# Side-chain swaps in a minibinder against release factor glutamine methyltransferase

The surface under the binder is mostly helical, with methionine, leucine and tyrosine set among polar and charged side chains, and strands and loops alongside. It belongs to release factor glutamine methyltransferase from Bacteroidota, and the binder is a 94-residue miniprotein. All structures here are model-generated, and all binding effects are predicted from them rather than measured.

Target sequence: MQAQSITNKYKQVTTKLLPFYPLAEAQAMARLLIEKTTGIRVHDAISDPKLLLSVSQNMLIDQYVDELKLQKPIQYILGETEFFGIRFKVNPSVLIPRPETEELVNWILSNDKTGFPNVLDIGTGSGCIAIAIANNLPAAKVFAIDISAEAIAIAKENSMNANTSISFAQADILAIPKELKGSPFDIIVSNPPYVRESEKNTMQPNVLNNEPKSALFVSDSNPLVFYTAIAKTAKANLKPNGWVYCEINEALGKETADVFSKMGFTGIEIKKDINGKDRFIRAKLDA

Starting binder: SSFYRRPIDEKEVEEVRKAIKKKDPEALPYYEKLVEQLRKARDGEDLNITQEEIDEIFVVLFKFLKKLKSGKEEKIKEILLRHLTRFNNAVKNN

Computed backbone of the complex, before any changes:
């Protein structure tokens, strides 16, 4: 079997992916596959054409390309992703962290005045929100819950790898967790399931077919079920003047705001994401 | 970054062994070598394996992987690919 240069492999992979992906995406995927398989950046290989793939590396990259042609998410193929500058392990048991969710973390960080808030992350998944907060506010006391034991296991691993100290518990927010009773938080944050079943056809096939449906979907008849549960939890567990932050369905911003308003929250604010869509809400529990 | 030692799911290992014994028993010694290396990496031991031996493991096990059918055997395919990926991660930095 003939040894292949990294630069020739990059061109070959890009060409193979073009029928399935736009050029810029195919190029980014090719660079990522090669870097994660070899530990060598394609940019560095350009300056050293003697850098060759082993037989095993070449075969592994070809298998990853076959998986990408089936439109499996590259993050699941590689078992990892980047969020807020931090590397996270992911698998199909957790949602792949979204770029817009970084804006939710930024919104929290830019509004915290103390540097040491008590924080609850509801539906933590890979741990991405909780870990990003803990990494940027080392004095924060961060708690994270998820109904999925598999998600909690991955979030714990990610927290250890990021050198963060976070208290994790498996809990169902719809059953009002006993672990939270009387626990005062400055901030409660959640990216809950919010996509209605009738909206499923608007999703990219790689998301619809590969990511956990329980992390994505709610019934059309009760689409705000998680926001109701989050608001109840926040009312019971936020400190006076504490804030709840959520990612939301852009189509249901007013309805979500009404959930918080009817429960006595104030300071309700809807914020747009980088694509100009209503994506985030916050609400305050007055003293 | 801190060293992290991940466990190996022995139930998954046994599922792959059974599938190899059934469909390609000649690949079994190569899978056993792979599992041995994963255990060494888990335990923080230096991997004493040549590139020629690494390549041979991949060649044999990818031939087995290509025999696995979509649907019925997709779980075995996913497990084996994760083991091969983990093995590559352990050896690429050695």
């Amino acid at each position: 079997m003939q040894a292949q240069s990294i630069t020739n492999k990059y061109k070959q992979v890009t060409t193979k992916l073009l029928p399935f992906y736009p050029l810029a995406e195919a190029q980014a995927m090719a660079r990522l596959l090669i870097e994660k398989t070899t530990g060598i950046r394609v940019h560095d290989a350009i300056s050293d054409p003697k850098l060759l793939l082993s037989v095993s590396q070449n075969m592994l990259i070809d298998q990853y390309v076959d998986e990408l042609k089936l439109q499996k998410p590259i993050q699941y193929i590689l078992g990892e992703t980047e969020f807020f500058g931090i590397r996270f392990k992911v698998n199909p048991s957790v949602l792949i962290p979204r770029p817009e969710t970084e804006e939710l973390v930024n919104w929290i960080l830019s509004n915290d005045k103390t540097g040491f808030p008590n924080v609850l992350d509801i539906g933590t998944g890979s741990g991405c929100i909780a870990i990003a907060i803990a990494n940027n506010l080392p004095a924060a006391k961060v708690f994270a819950i998820d109904i999925s034991a598999e998600a909690i296991a991955i979030a714990k691993e990610n927290s250890m790898n990021a050198n963060t100290s976070i208290s994790f518990a498996q809990a169902d927010i719809l059953a009002i967790p006993k672990e939270l009773k009387g626990s005062p938080f400055d901030i409660i944050v959640s990216n809950p399931p919010y996509v209605r079943e009738s909206e499923k056809n608007t999703m990219q096939p790689n998301v619809l077919n590969n990511e956990p449906k329980s992390a994505l979907f709610v019934s059309d008849s009760n689409p705000l079920v998680f926001y109701t549960a989050i608001a109840k939890t926040a009312k019971a567990n936020l400190k006076p003047n504490g804030w709840v932050y959520c990612e939301i369905n852009e189509a249901l911003g007013k309805e979500t705001a009404d959930v918080f308003s009817k429960m006595g929250f104030t300071g309700i604010e809807i914020k747009k994401d980088i694509n100009g869509k209503d994506r985030f809400i916050r609400a305050k529990l007055d003293a | 970054s801190s060293f992290y030692r991940r466990p190996i799911d022995e139930k998954e290992v046994e599922e792959v062994r059974k599938a190899i014994k059934k469909k390609d028993p000649e690949a079994l010694p190569y899978y056993e070598k792979l599992v041995e290396q994963l255990r060494k990496a888990r335990d923080g031991e230096d991997l004493n394996i040549t590139q020629e031996e690494i390549d041979e493991i991949f060649v044999v096990l990818f031939k087995f992987l290509k025999k696995l059918k979509s649907g019925k055997e997709e779980k075995i395919k996913e497990i084996l690919l994760r083991h091969l990926t983990r093995f590559n991660n352990a050896v690429k930095n050695n």

Each round modifies the incumbent, the best design so far.

## Round 1: Gln51Asn/Leu81Ala

The Gln51Asn/Leu81Ala variant, modelled with the target, appears a far weaker binder and is dropped. In the incumbent, Gln51 rests on target Ser54, and Leu81 on target Gln63 and Glu67. Alanine may leave a gap, but the variant cannot be placed reliably enough to tell.

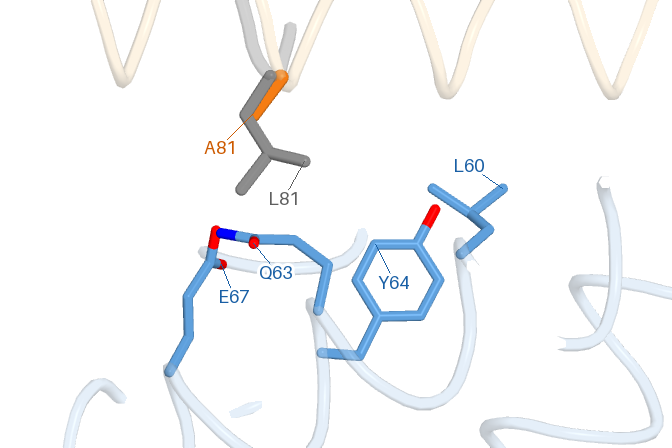
Leu81Ala, with the old side chain gray, the new one orange, and target Leu60, Gln63, Tyr64 and Glu67 blue. In every panel, a dashed line is a polar contact in that particular model; some don't hold up in repeat predictions, and the text doesn't count them.

## Round 2: Asp55Glu/Thr85Ile

The binder is altered by Asp55Glu/Thr85Ile, and its predicted grip loosens sharply. Asp55, in binder helix 3, hydrogen-bonds to the backbone and side chain of target Ser56, while Thr85, in helix 4, bonds to target Tyr64. No dependable complex emerges. Glutamate may overreach, and isoleucine has no hydroxyl to offer.

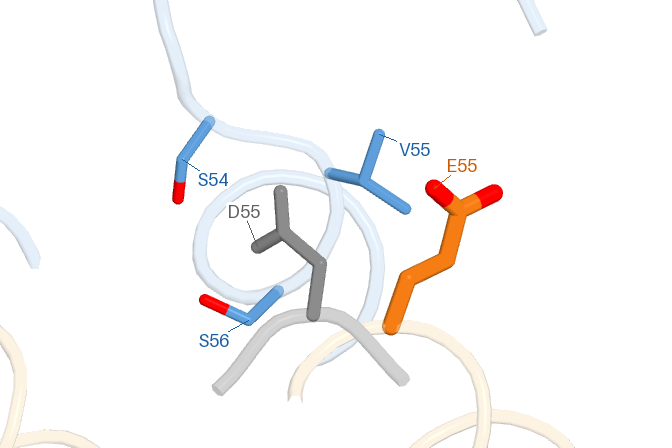
Asp55Glu beside target Ser54, Val55 and Ser56.

## Round 3: Phe58Asn/Asn88His

Relative to the incumbent, Phe58Asn/Asn88His makes a much poorer predicted binder. Binder Phe58 and Asn88 both touch target Leu60, and Asn88 also hydrogen-bonds to the backbone of target Thr37. The variant's placement is uncertain, so lost nonpolar cover over that leucine is only a possible cause.

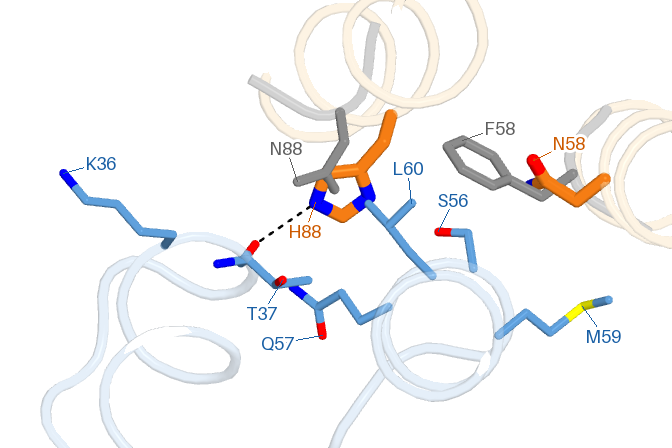
Phe58Asn/Asn88His near target Thr37, Ser56 and Leu60.

## Round 4: Phe58Met/Glu74Tyr

When it comes to Phe58Met/Glu74Tyr, computed binding gets worse, and the starting design stays. Binder Met58 still meets target Ser56 and Leu60. Binder Tyr74 lies against target Leu70 and Lys72, giving up glutamate's salt bridge to that lysine. Either the lost charge or the lost ring at 58 could be responsible.

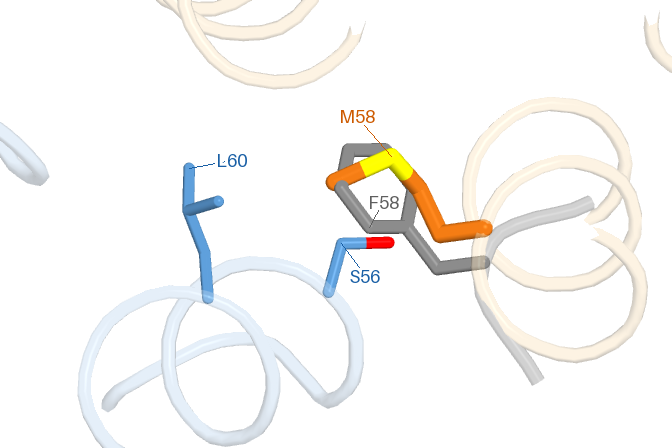
Phe58Met with target Ser56 and Leu60.

## Round 5: Arg6Gln/Asp9Asn

Modelled in complex, the Arg6Gln/Asp9Asn variant seems a stronger binder and becomes the incumbent. Arg6, in the binder's N-terminal loop, forms a salt bridge with target Glu157 but sits near the positive target Lys89. Neutral Gln6 loses the bridge and packs against that lysine, so relief of repulsion may outweigh the loss. Binder position 9 has no lasting contact either way, though its share is not separated.

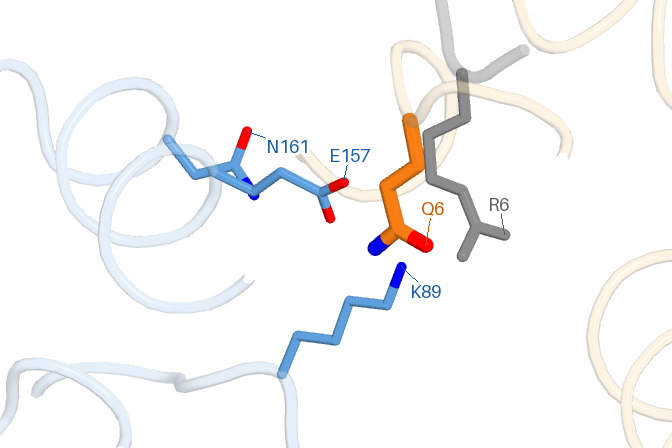
Arg6Gln among target Lys89, Glu157 and Asn161.

## Round 6: Phe62Leu/Arg82His

The binder takes on Phe62Leu/Arg82His. Its predicted grip tightens, and both swaps carry forward. In helix 3, Leu62 keeps target Met59 and Gln63 but releases Leu60, while binder Leu65 now reaches target Gln63. In helix 4, His82 hydrogen-bonds to the backbone of target Tyr76 and touches Gly79, where arginine had no steady partner. Closer seating, the new bond, or both may help.

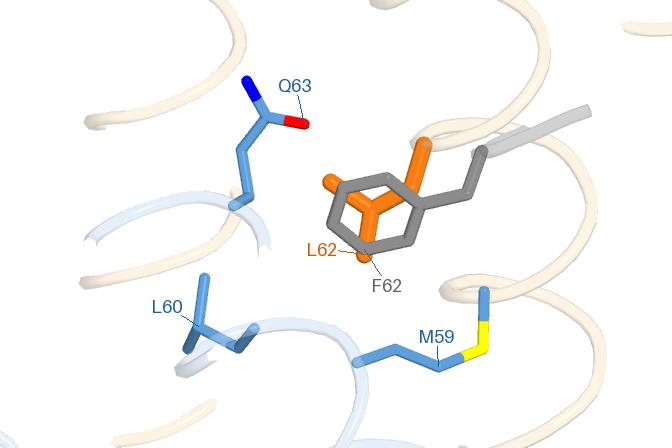
Phe62Leu against target Met59, Leu60 and Gln63.

## Round 7: Lys77Glu/Thr85Asn

Against the new incumbent, Lys77Glu/Thr85Asn gives a poorer predicted binder. Binder Asn85 keeps the bond to target Tyr64 and adds one to the backbone of target Ile77. However, the salt bridges from binder Lys77 to target Glu67 and from binder Glu74 to target Lys72 disappear, plausibly costing more than asparagine gains.

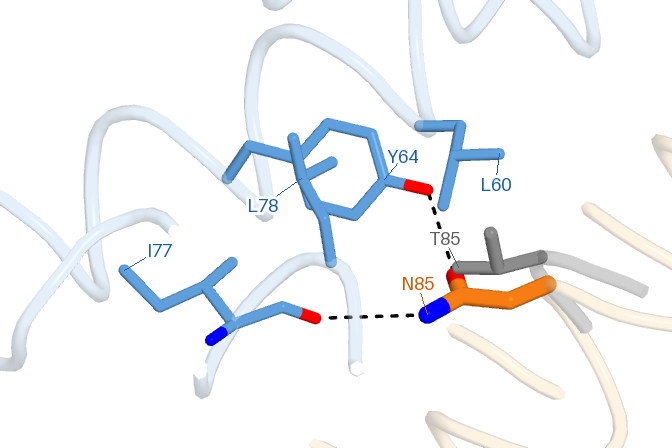
Thr85Asn near target Tyr64, Ile77 and Leu78.

## Round 8: Leu62Phe/Glu73Asp

Now, with Leu62Phe/Glu73Asp, modelled binding gets worse. The restored ring regains target Leu60, but binder Leu65 comes off target Gln63. Binder position 73 has no regular contact in either form, which points toward phenylalanine's bulk without isolating it.

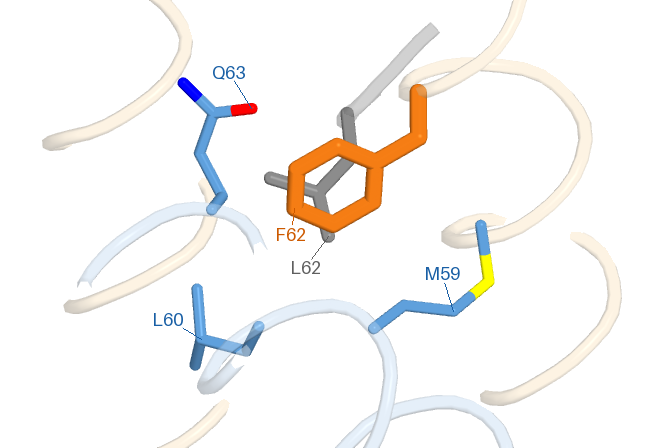
Leu62Phe beside target Met59, Leu60 and Gln63.

## Round 9: Asp55Lys/Leu62Val

The Asp55Lys/Leu62Val variant is, as modelled, a far weaker binder. Binder Lys55 still touches target Val55 but loses the hydrogen bonds to Ser56. Binder Val62 holds target Met59 and no longer reaches Gln63, suggesting that valine is too short.

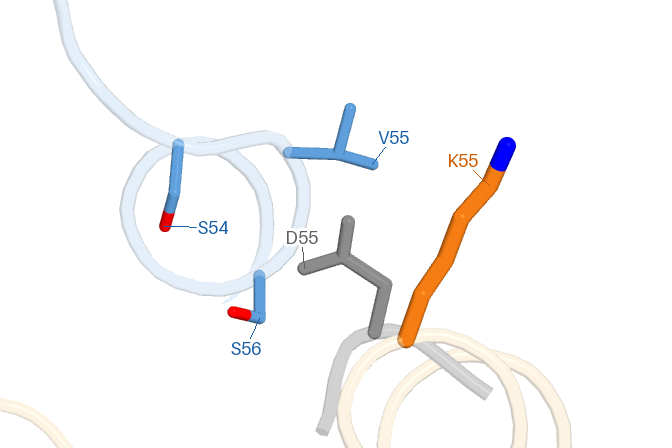
Asp55Lys with target Ser54, Val55 and Ser56.

## Round 10: Lys66Leu/Glu78Met

The binder is changed by Lys66Leu/Glu78Met, and its computed hold loosens greatly. Binder Lys66 hydrogen-bonds to target Gln63 and pairs with Asp66, whereas leucine only grazes Gln63. Binder position 78 shifts from target Pro92 to Glu67 and Ile77. Neither this packing nor a new bridge from binder Glu12 to target Lys89 appears to compensate.

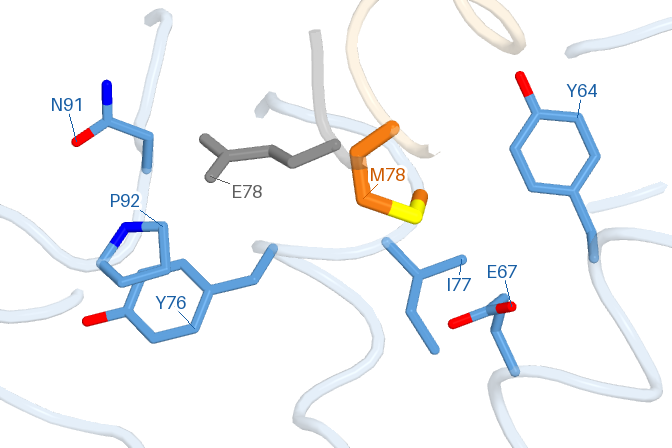
Glu78Met among target Glu67, Ile77 and Pro92.

## Round 11: Asp55Thr/Glu74Trp

Relative to the incumbent, Asp55Thr/Glu74Trp is predicted to bind far more poorly. Binder Thr55 keeps only the contact with target Val55. Binder Trp74 leans on target Pro92, and the salt bridge to Lys72 is gone. Both positions are left with packing alone, a likely source of the decline.

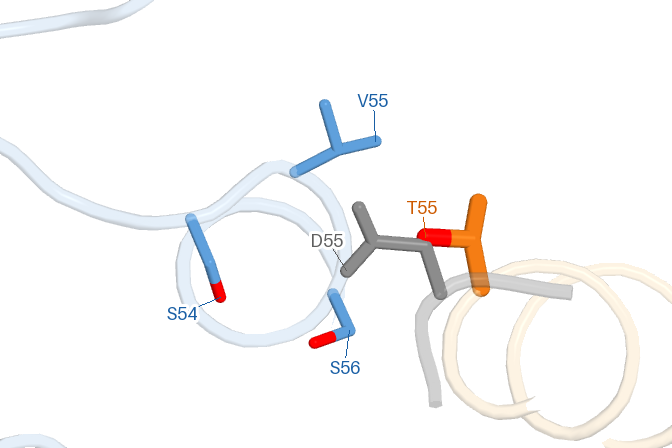
Asp55Thr next to target Ser54, Val55 and Ser56.

## Round 12: Phe3Ile/Asp55Tyr

As for Phe3Ile/Asp55Tyr, expected binding gets worse. The incumbent's Phe3 lies across target strand residues Glu80, Arg87, Phe88 and Lys89, where isoleucine finds no stable hold. Binder Tyr55 loses the bonds to target Ser56 but keeps Val55 and adds Met59, which may soften the loss.

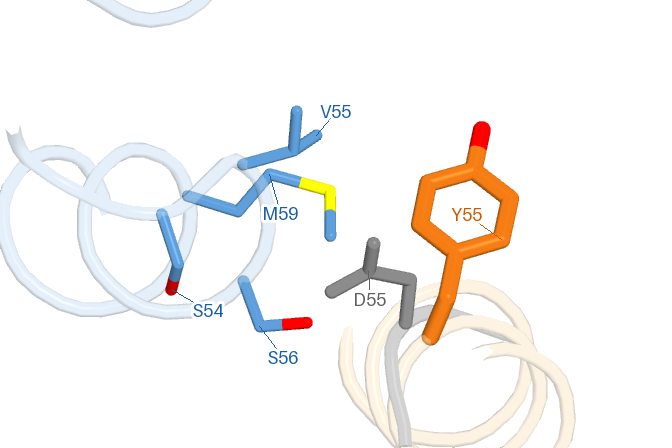
Asp55Tyr near target Val55, Ser56 and Met59.

## Round 13: Phe3Trp/Lys66Phe

In the modelled complex, Phe3Trp/Lys66Phe looks a much weaker binder. Binder Trp3 retains only Arg87 of the target's strand patch, perhaps because the larger ring fits badly. Binder Phe66 cannot supply lysine's polar links to target Gln63 and Asp66, and finds no replacement.

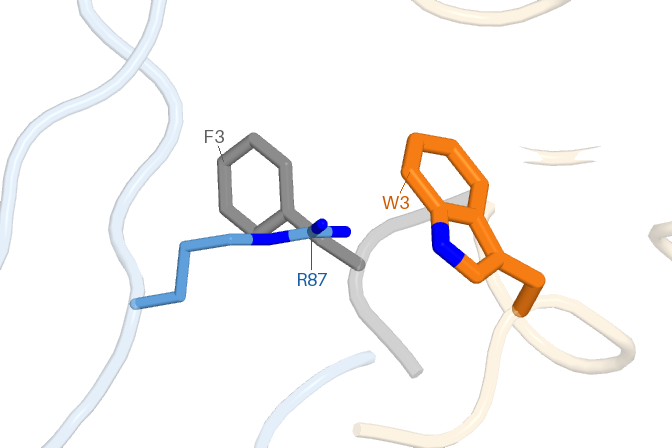
Phe3Trp beside target Arg87, with the old binder laid onto the new pose.

## Round 14: Ser2Leu/Asn88Asp

The binder receives Ser2Leu/Asn88Asp, and its predicted grip slackens markedly. Position 2 makes no sustained contact before or after. Binder Asp88 still touches target Leu60 but loses the bond to the Thr37 backbone. That bond probably needs a donor, which asparagine has and charged aspartate lacks.

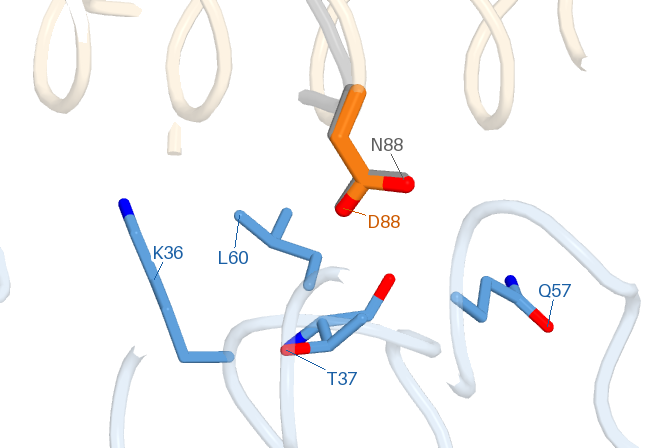
Asn88Asp with target Lys36, Thr37, Gln57 and Leu60.

## Round 15: Asp55Ser/Thr85Trp

Compared with the incumbent, Asp55Ser/Thr85Trp makes a far poorer computed binder. There is no trustworthy pose to inspect. Serine may not reproduce aspartate's bonds to target Ser56, and tryptophan may crowd the place where threonine meets target Tyr64.

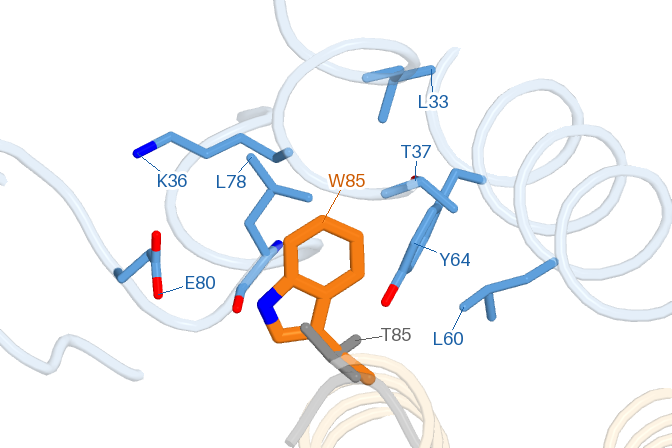
Thr85Trp among target Thr37, Leu60, Tyr64 and Leu78.

## Round 16: Ser2His/Leu62Phe

When it comes to Ser2His/Leu62Phe, predicted binding gets worse. Binder His2 finds no steady partner. As in round 8, binder Phe62 regains target Leu60 while binder Leu65 loses target Gln63. The same result with a different companion swap strengthens the inference that leucine fits better.

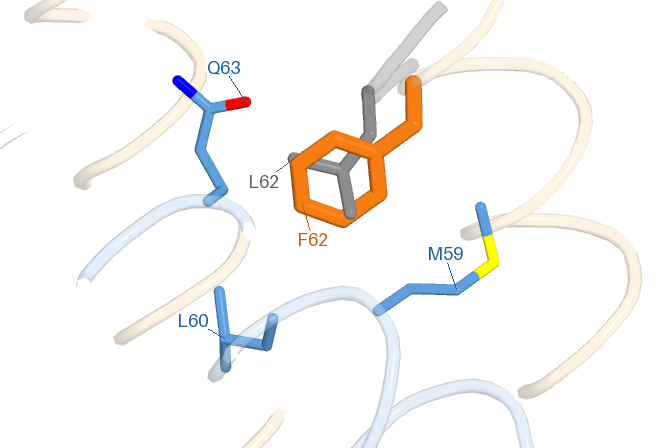
Leu62Phe against target Met59, Leu60 and Gln63.

## The resulting design

The best design is the round 6 incumbent, Arg6Gln/Asp9Asn/Phe62Leu/Arg82His. It is predicted to bind far better than the start, with a confidently modelled interface.

Final binder: SSFYRQPINEKEVEEVRKAIKKKDPEALPYYEKLVEQLRKARDGEDLNITQEEIDEIFVVLLKFLKKLKSGKEEKIKEILLHHLTRFNNAVKNN

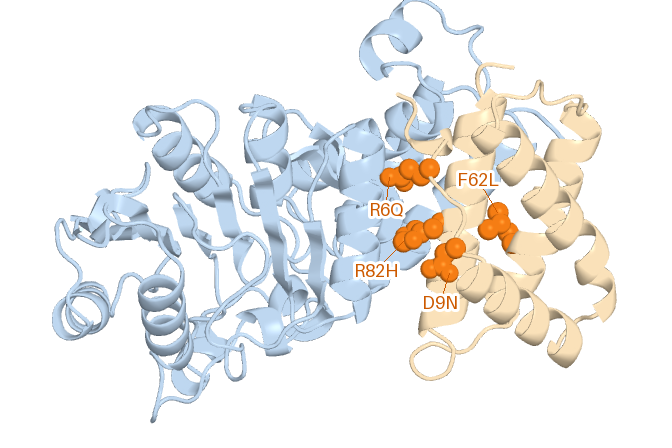
The whole final complex, with the target pale blue, the binder pale orange and side chains that differ from the start as orange spheres.

## What this target wants

The predictions favor nonpolar packing from binder helices 3 and 4, bordered by well-matched polar groups. Since all swaps come in pairs, each positional preference is an inference.

In the middle, binder Phe58, Val59, Leu62, Leu65 and Leu81 cover the target helix from Ser56 to Glu67. Position 62 seems to suit leucine better than phenylalanine or valine.

Around them, the models favor a short carboxylate at binder 55 for target Ser56, a small hydroxyl side chain at 85 for target Tyr64, and an amide at 88 for the target Thr37 backbone. Binder His82 may add support at the target Tyr76 backbone. Binder Lys66, Glu74 and Lys77 complement target Asp66, Lys72 and Glu67, respectively. In the binder's loop, Phe3 and a neutral Gln6 are favored.

The predictions argue against resizing binder Phe3, shrinking the central hydrophobic residues, putting positive charge beside target Lys89, and above all trading the helices' hydrogen bonds and salt bridges for nonpolar bulk.